Q: What surface does this minibinder cover on its target, an ABM domain-containing protein from Cupriavidus?

The target sequence is MIKEIAQITIKPGMDKQFEHGVSQATPLFLRSHGCHGVQLFRSIEQPDQYTLVVDWETVDDHMVLFRESPEFQQWRGLVAETFAAPPHVHHESKVL

The starting binder is MSEEERRERYREALETYNEMEELEFAMLERAKANGESEETTEAIELLFFFLYYLMMLYYFRRQ

Predicted complex (target, then binder):
Amino acid sequence: MIKEIAQITIKPGMDKQFEHGVSQATPLFLRSHGCHGVQLFRSIEQPDQYTLVVDWETVDDHMVLFRESPEFQQWRGLVAETFAAPPHVHHESKVL
Amino acid sequence: MSEEERRERYREALETYNEMEELEFAMLERAKANGESEETTEAIELLFFFLYYLMMLYYFRRQ
Repeated sequence: MIKEIAQITIKPGMDKQFEHGVSQATPLFLRSHGCHGVQLFRSIEQPDQYTLVVDWETVDDHMVLFRESPEFQQWRGLVAETFAAPPHVHHESKVL
Repeated sequence: MSEEERRERYREALETYNEMEELEFAMLERAKANGESEETTEAIELLFFFLYYLMMLYYFRRQ
């Protein structure tokens, strides 16, 4: 089990639209192969910045299978308008 | 392949992933700023979908 960590910056005034889009996208993630959870965090210090955390069984489930899926295209359709900058992604494993 | 070599391959794939996201974002923003058609933005999205597919075959395909 690994975590996708997506760092996302949102256009001024579009935070509610983005949050709603992520809520609508949650079932798209959860029905994707290897996905076990989705969480969204908002920076307290810089409230236009969010962290999306997605639990995947493998890195391949995220970077290959999800990225090639119709669910990914639907996800981008729900949220991409709100992005002020390209999202930055990396992967982490839980150690504790 | 050593553990260090595997880690480097994943690092390179991730760097390329994020670079392609940056390029796609920049191209879509430029098309929007130029008043280009929806057909043009859809073509950009399709181009990056295909390029991303090829990139992942290179990094994650094992023989």

A: It covers a helical face carrying Met63, Val64 and Arg67, a loop from Phe83 to Pro86, and a strand around Val89. The binder's first helix reaches all three, while its second lies against the helical face. Every structure and outcome here is computed, and none comes from measurement. Each mutant is compared with the baseline, the best design so far.

Q: Were the binder to carry asparagine 18 to isoleucine, how would it fare?

A: Likely worse than the baseline, by prediction. Asn18, in the first helix, rests on target His88 and hydrogen-bonds to the backbone of Val89. The mutant cannot be placed reliably, but isoleucine's side chain cannot form that bond, which may explain the loss.

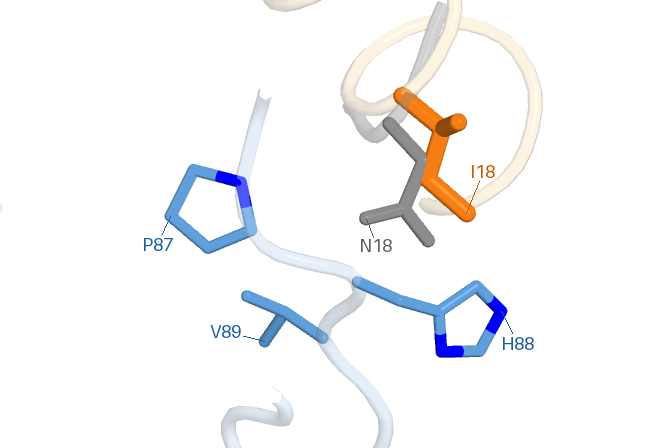
Asparagine 18 to isoleucine, with the old side chain gray, the new one orange, and target Pro87, His88 and Val89 blue. Each close-up shows one of several predicted models, with close polar atoms joined by dashes; some don't hold up in repeat predictions, and the text doesn't count them.

Q: After methionine 56 to tyrosine, how well does it bind?

A: Probably about as well as before, in the model, so the baseline stands. Met56, in the second helix, only grazes target Met63 and Val64. Tyrosine settles against Val64, but binder Glu21 loses its salt bridge to Arg76 and binder Tyr53 leaves Glu68, perhaps cancelling any gain.

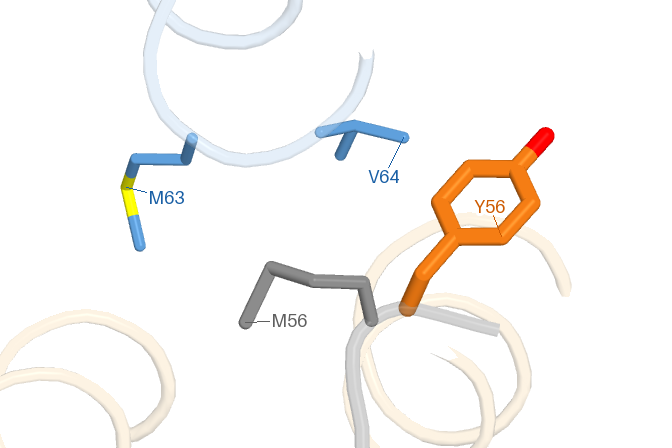
Methionine 56 to tyrosine, beside target Met63 and Val64.

Q: How should a mutant with glutamate 21 to proline, phenylalanine 25 to leucine and phenylalanine 60 to isoleucine rank?

A: Far below the baseline in predicted binding, with no dependable placement. In the baseline, Glu21 pairs with target Arg67 and Arg76, Phe25 covers the loop, and Phe60 lies on target Asp60 and Val64. Proline removes a charge and may distort the first helix, but the blame cannot be divided.

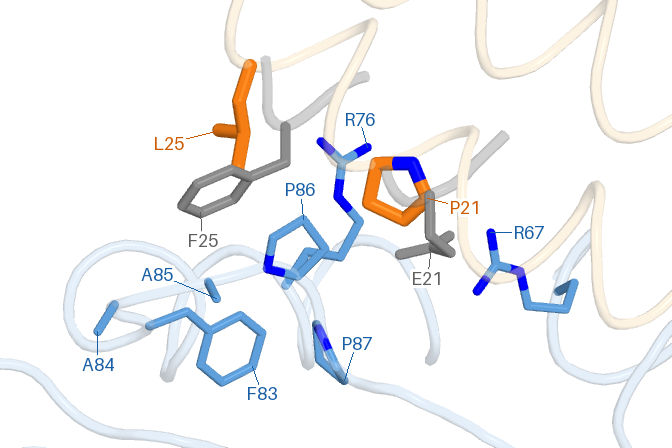
Phenylalanine 25 to leucine and glutamate 21 to proline, near target Arg67, Arg76 and Phe83 through Pro87.

Q: How would leucine 14 to tryptophan fare?

A: Likely worse, the prediction says. Leu14, in the first helix, nestles against target Met63, Val89 and His90. The mutant's position is uncertain, though a broad, rigid ring plausibly fits there poorly.

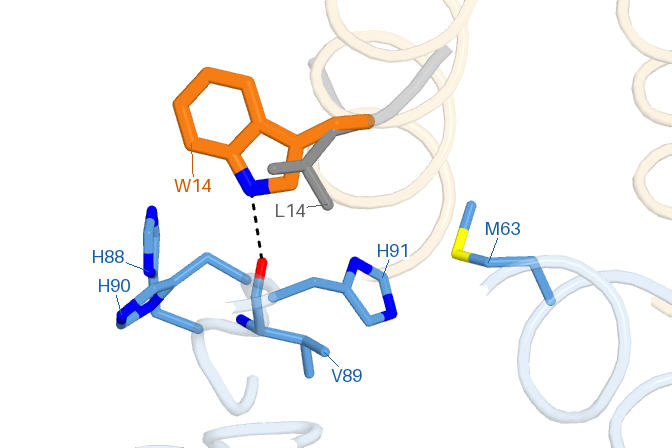
Leucine 14 to tryptophan, beside target Met63 and His88 through His91.

Q: After tyrosine 10 to asparagine, tyrosine 52 to valine and phenylalanine 60 to proline, how well does it bind?

A: Less well is the expectation, and no clear arrangement emerges. Binder Tyr10 only brushes the target, but Tyr52 lies against target Met63 and Arg67 and hydrogen-bonds to Met63's backbone. Valine lacks that reach and hydroxyl, while proline replaces a contacting ring and may fray the second helix.

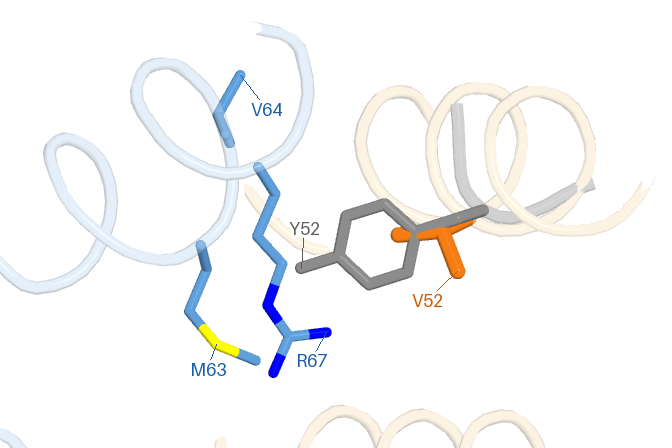
Tyrosine 52 to valine, near target Met63, Val64 and Arg67.

Q: Where does leucine 14 to histidine rank when joined by phenylalanine 25 to asparagine and phenylalanine 49 to isoleucine?

A: Far below the baseline, as computed, with no trustworthy contacts to inspect. Polar groups replace hydrophobic ones facing both the target's strand and its loop, a plausible cost. The Phe49 ring that meets target Glu68 also goes.

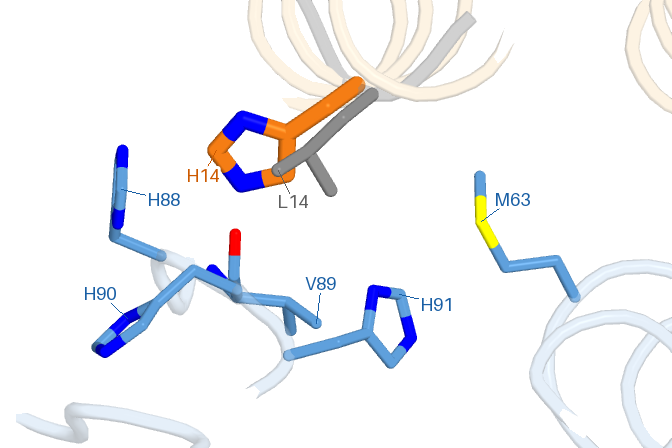
Leucine 14 to histidine, overlaid on the baseline's pose near target Met63, Val89 and His90.

Q: Were it to carry leucine 14 to phenylalanine, tyrosine 17 to arginine and phenylalanine 49 to tyrosine, how would it fare?

A: Likely far worse, and the modelled placement is unreliable. Binder Tyr17 sits among target His62, Met63, Arg67 and Val89. Arginine would bring positive charge near Arg67 and hydrophobic side chains, though the other mutations may contribute too.

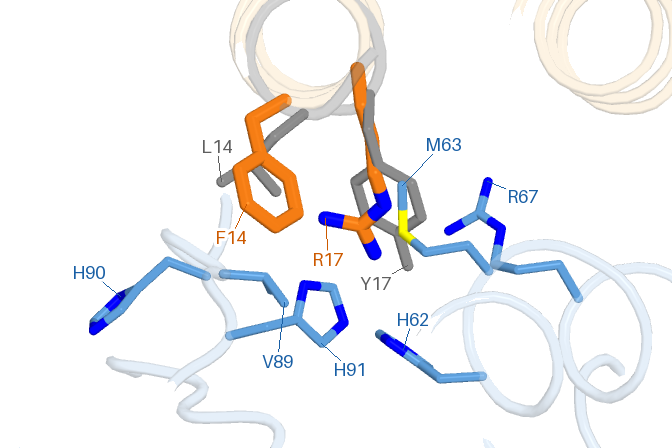
Tyrosine 17 to arginine and leucine 14 to phenylalanine, near target His62, Met63, Arg67 and Val89.

Q: How well does it bind after leucine 14 to tyrosine?

A: Probably less well, by prediction. Tyrosine keeps target Val89 and His90 and adds packing and a hydrogen bond with His88, but gives up Met63. Binder Phe49 also shifts from target Glu68 to Gln73. The Met63 contact may be worth more than the new bond.

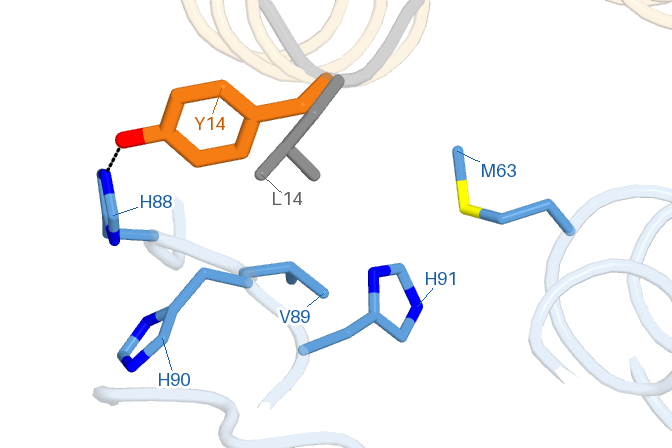
Leucine 14 to tyrosine, beside target Met63, His88, Val89 and His90.

Q: How should leucine 14 to histidine rank alone?

A: Below the baseline in computed binding. No firm placement shows what becomes of leucine's contacts, but with tryptophan and tyrosine, this suggests that flat rings suit the patch by target Met63 and Val89 poorly.

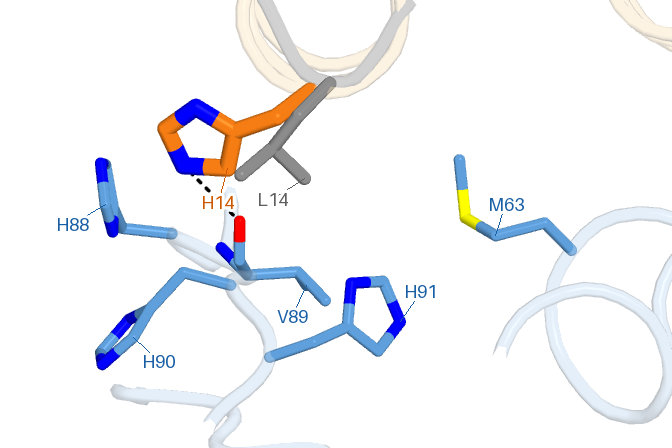
Leucine 14 to histidine, beside target Met63 and His88 through His91.

Q: How would leucine 14 to isoleucine fare?

A: Likely better, the model says, and it becomes the baseline. Isoleucine retains target Met63 and Val89 and trades His90 for His91, so its earlier branching may fit more snugly. Elsewhere, binder Lys32 moves away from the like-charged target Lys11, while Glu21 loses target Arg76 and Phe49 loses target Glu68.

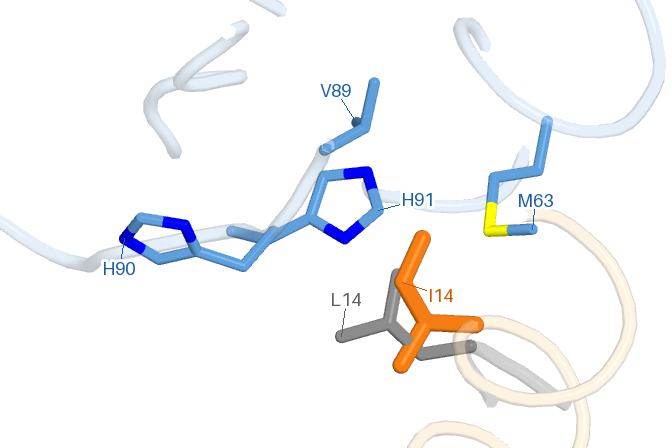
Leucine 14 to isoleucine, beside target Met63, Val89, His90 and His91.

Q: After methionine 55 to leucine, methionine 56 to tyrosine and phenylalanine 60 to leucine, how well does it bind?

A: Predicted binding is weaker than before. Position 55 loses a faint contact, and position 56 exchanges target Glu68 for Met63 while holding Val64. Leu60 keeps only Val64, where phenylalanine also covers target Asp60 and Met63. That shrinkage may hurt, as may binder Lys32 returning near target Lys11, despite Glu21 regaining its bridge to Arg76.

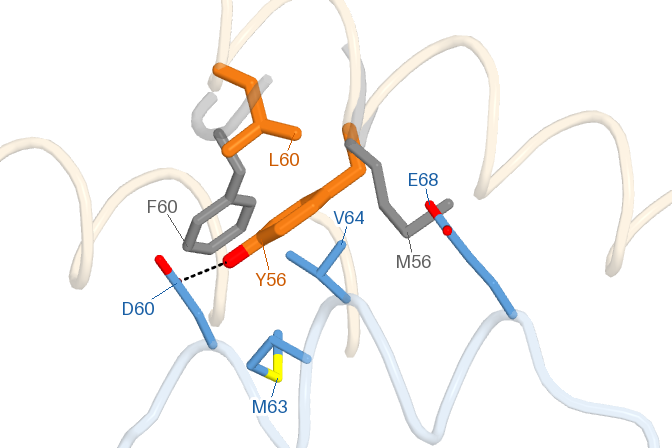
Methionine 56 to tyrosine and phenylalanine 60 to leucine, near target Asp60, Met63, Val64 and Glu68.

Q: Where does a mutant with glutamate 21 to isoleucine, phenylalanine 49 to aspartate and tyrosine 52 to phenylalanine rank?

A: Above the baseline in the predictions, so all three carry forward. Where Phe49 hardly engages, Asp49 forms salt bridges with target Arg67 and Arg76 and a hydrogen bond with Gln73. Ile21 gives up glutamate's bridge to Arg67 and meets target Pro86. Phe52 loses the bond to Met63's backbone but stays against Arg67, and binder Glu45 reaches Arg76. The acid seems better placed on the second helix, though no mutation is isolated.

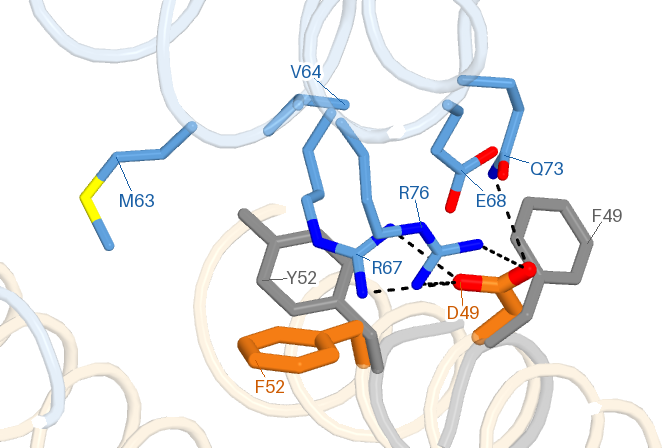
Phenylalanine 49 to aspartate and tyrosine 52 to phenylalanine, near target Met63, Arg67, Gln73 and Arg76.

Q: How would it fare with aspartate 49 to phenylalanine, tyrosine 53 to leucine and methionine 56 to tyrosine?

A: Likely worse, as modelled. Position 49 trades its polar network for contact with target Glu68, Leu53 scarcely reaches that glutamate, and Tyr56 stays on target Val64. Losing the network is a plausible cause, even though binder Glu24 now pairs with Arg67.

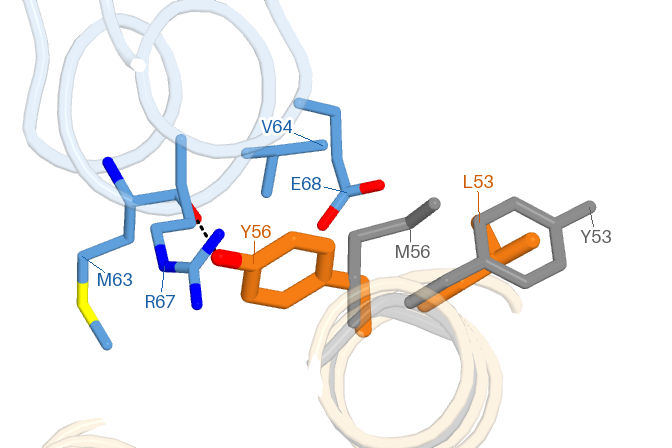
Methionine 56 to tyrosine and tyrosine 53 to leucine, near target Val64 and Glu68.

Q: After tyrosine 10 to glutamate, methionine 56 to alanine and arginine 61 to lysine, how well does it bind?

A: Probably better, by prediction, making this the baseline. The contacts do not explain why. Glu10 abandons tyrosine's packing with target Val59 and hydrogen bond to Asp60, and binder Tyr17 leaves Arg67. Ala56 still meets target Val64, which Lys61, like arginine, only skims.

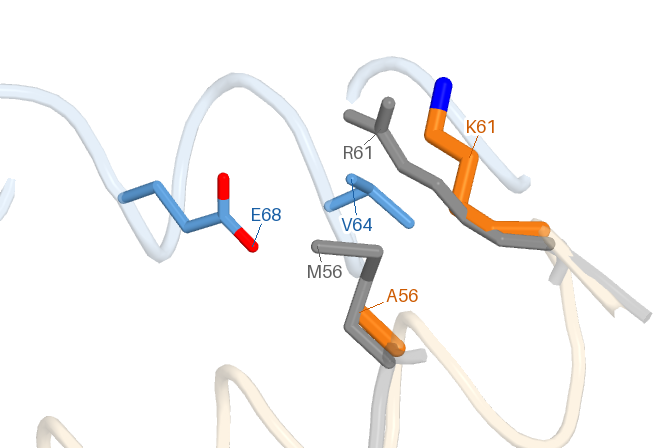
Methionine 56 to alanine and arginine 61 to lysine, near target Val64 and Glu68.

Q: How should phenylalanine 25 to isoleucine, alanine 56 to arginine and phenylalanine 60 to tyrosine rank together?

A: Far below the baseline in expected binding, without a credible placement. The ring covering the target's loop disappears, a long charged side chain replaces alanine beside target Val64, and position 60 gains a hydroxyl. Any of these could contribute.

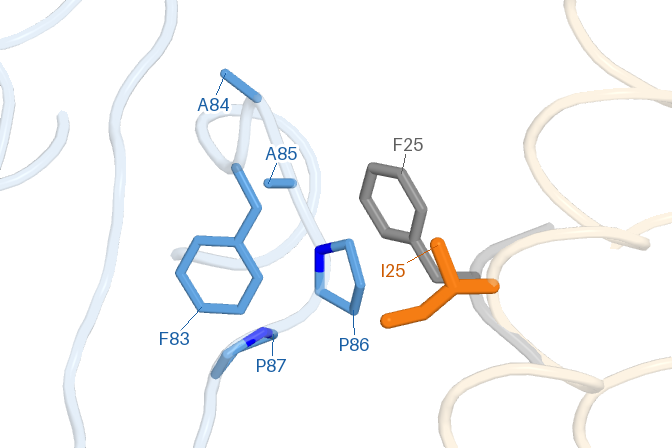
Phenylalanine 25 to isoleucine, overlaid on the baseline's pose near target Phe83 through Pro87.

Q: Were it to carry only phenylalanine 25 to leucine, how would it fare?

A: Likely worse, in the model. Phenylalanine spans target Phe83, Ala84, Ala85 and Pro86, whereas leucine reaches only Pro86. Being hydrophobic is apparently not enough without the ring's shape.

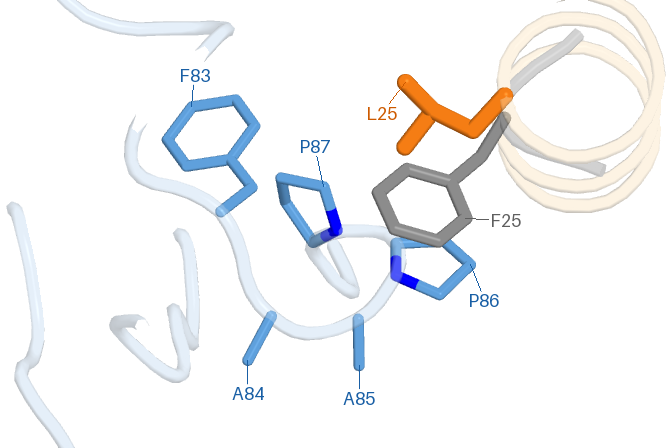
Phenylalanine 25 to leucine, beside target Phe83 through Pro87.

Q: How well does it bind after phenylalanine 25 to arginine, tyrosine 53 to arginine and phenylalanine 60 to leucine?

A: Far less well, the prediction suggests, and it sits differently. Neither arginine finds a lasting partner, and Leu60 meets target Leu30 instead of Asp60, Met63 and Val64. Removing rings while adding positive charge toward an arginine-bearing surface may undo the original fit.

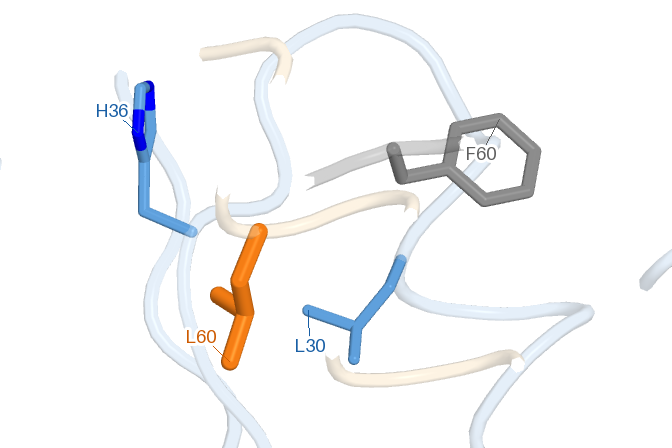
Phenylalanine 60 to leucine, with the old binder overlaid on the new pose near target Leu30 and His36.

Q: Where do glutamate 10 to tyrosine, glutamate 22 to lysine and phenylalanine 60 to leucine rank together?

A: About level in predicted binding, so the baseline stays. Tyr10 regains target Val59 and Asp60, Lys22 rests on target Pro86 as glutamate does, and Leu60 keeps target Met63 and Val64 but loses Asp60. Binder Ile14 and Asn18 shed some packing against the strand. Gains and losses may balance.

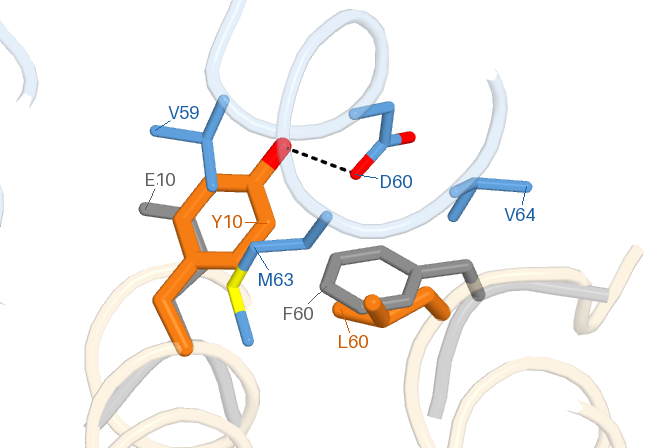
Phenylalanine 60 to leucine and glutamate 10 to tyrosine, near target Val59, Asp60, Met63 and Val64.

Q: How would it fare with phenylalanine 25 to tryptophan, aspartate 49 to glutamine and phenylalanine 60 to tryptophan?

A: Likely far worse, as computed. Trp25 misses target Phe83, and neutral Gln49 loses the links to target Arg67, Arg76 and Gln73, while Trp60 keeps phenylalanine's partners. Binder Ile14, Ile21 and Glu45 also lose contacts. This points toward positions 25 and 49 without separating them.

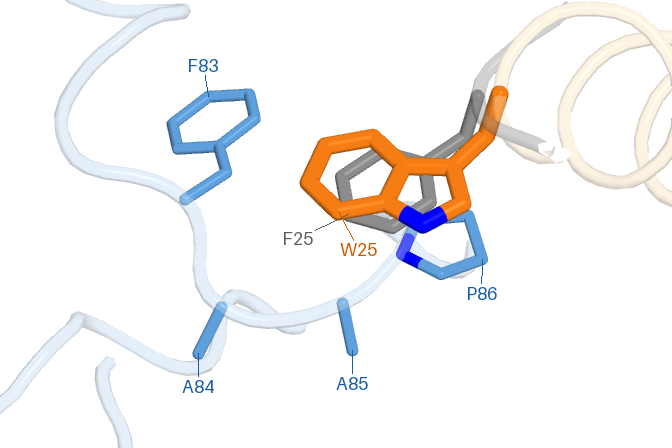
Phenylalanine 25 to tryptophan, beside target Phe83 through Pro86.

Q: Which design comes out best overall?

A: The one carrying Glu10, Ile14, Ile21, Asp49, Phe52, Ala56 and Lys61. It is predicted to bind far better than the start, with a confidently modelled interface.

Its sequence is MSEEERREREREAIETYNEMIELEFAMLERAKANGESEETTEAIELLFDFLFYLMALYYFKRQ

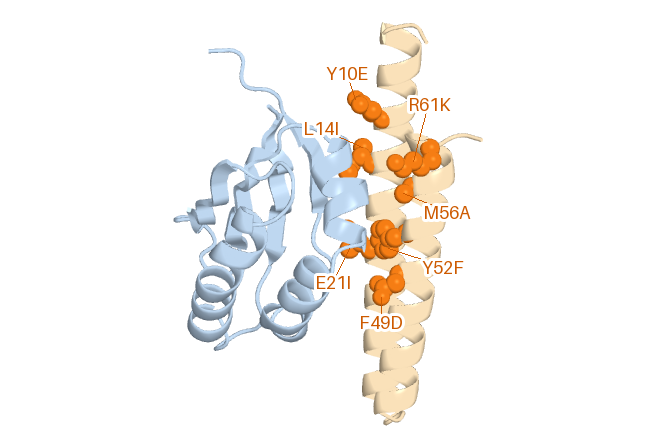
The whole final complex, with the target pale blue, the binder pale orange, and side chains that differ from the start as orange spheres.

Q: What does this target want from a binder?

A: On the binder's first helix, the predictions favor isoleucine at 14 and tyrosine at 17 against target Met63 and Val89, asparagine at 18 to bond with the strand's backbone, and phenylalanine at 25 across the loop. Single mutations support the choices at 14, 18 and 25.

The remaining preferences rest on combined mutations. They favor aspartate at 49 facing target Arg67 and Arg76, isoleucine at 21 on Pro86, phenylalanine at 52 along Arg67, and alanine at 56 with phenylalanine at 60 around Val64. The predictions argue against rings at 14, replacing Asn18 or Phe25 and, more tentatively, removing the acid at 49 or putting prolines or arginines into the contacting faces of the helices.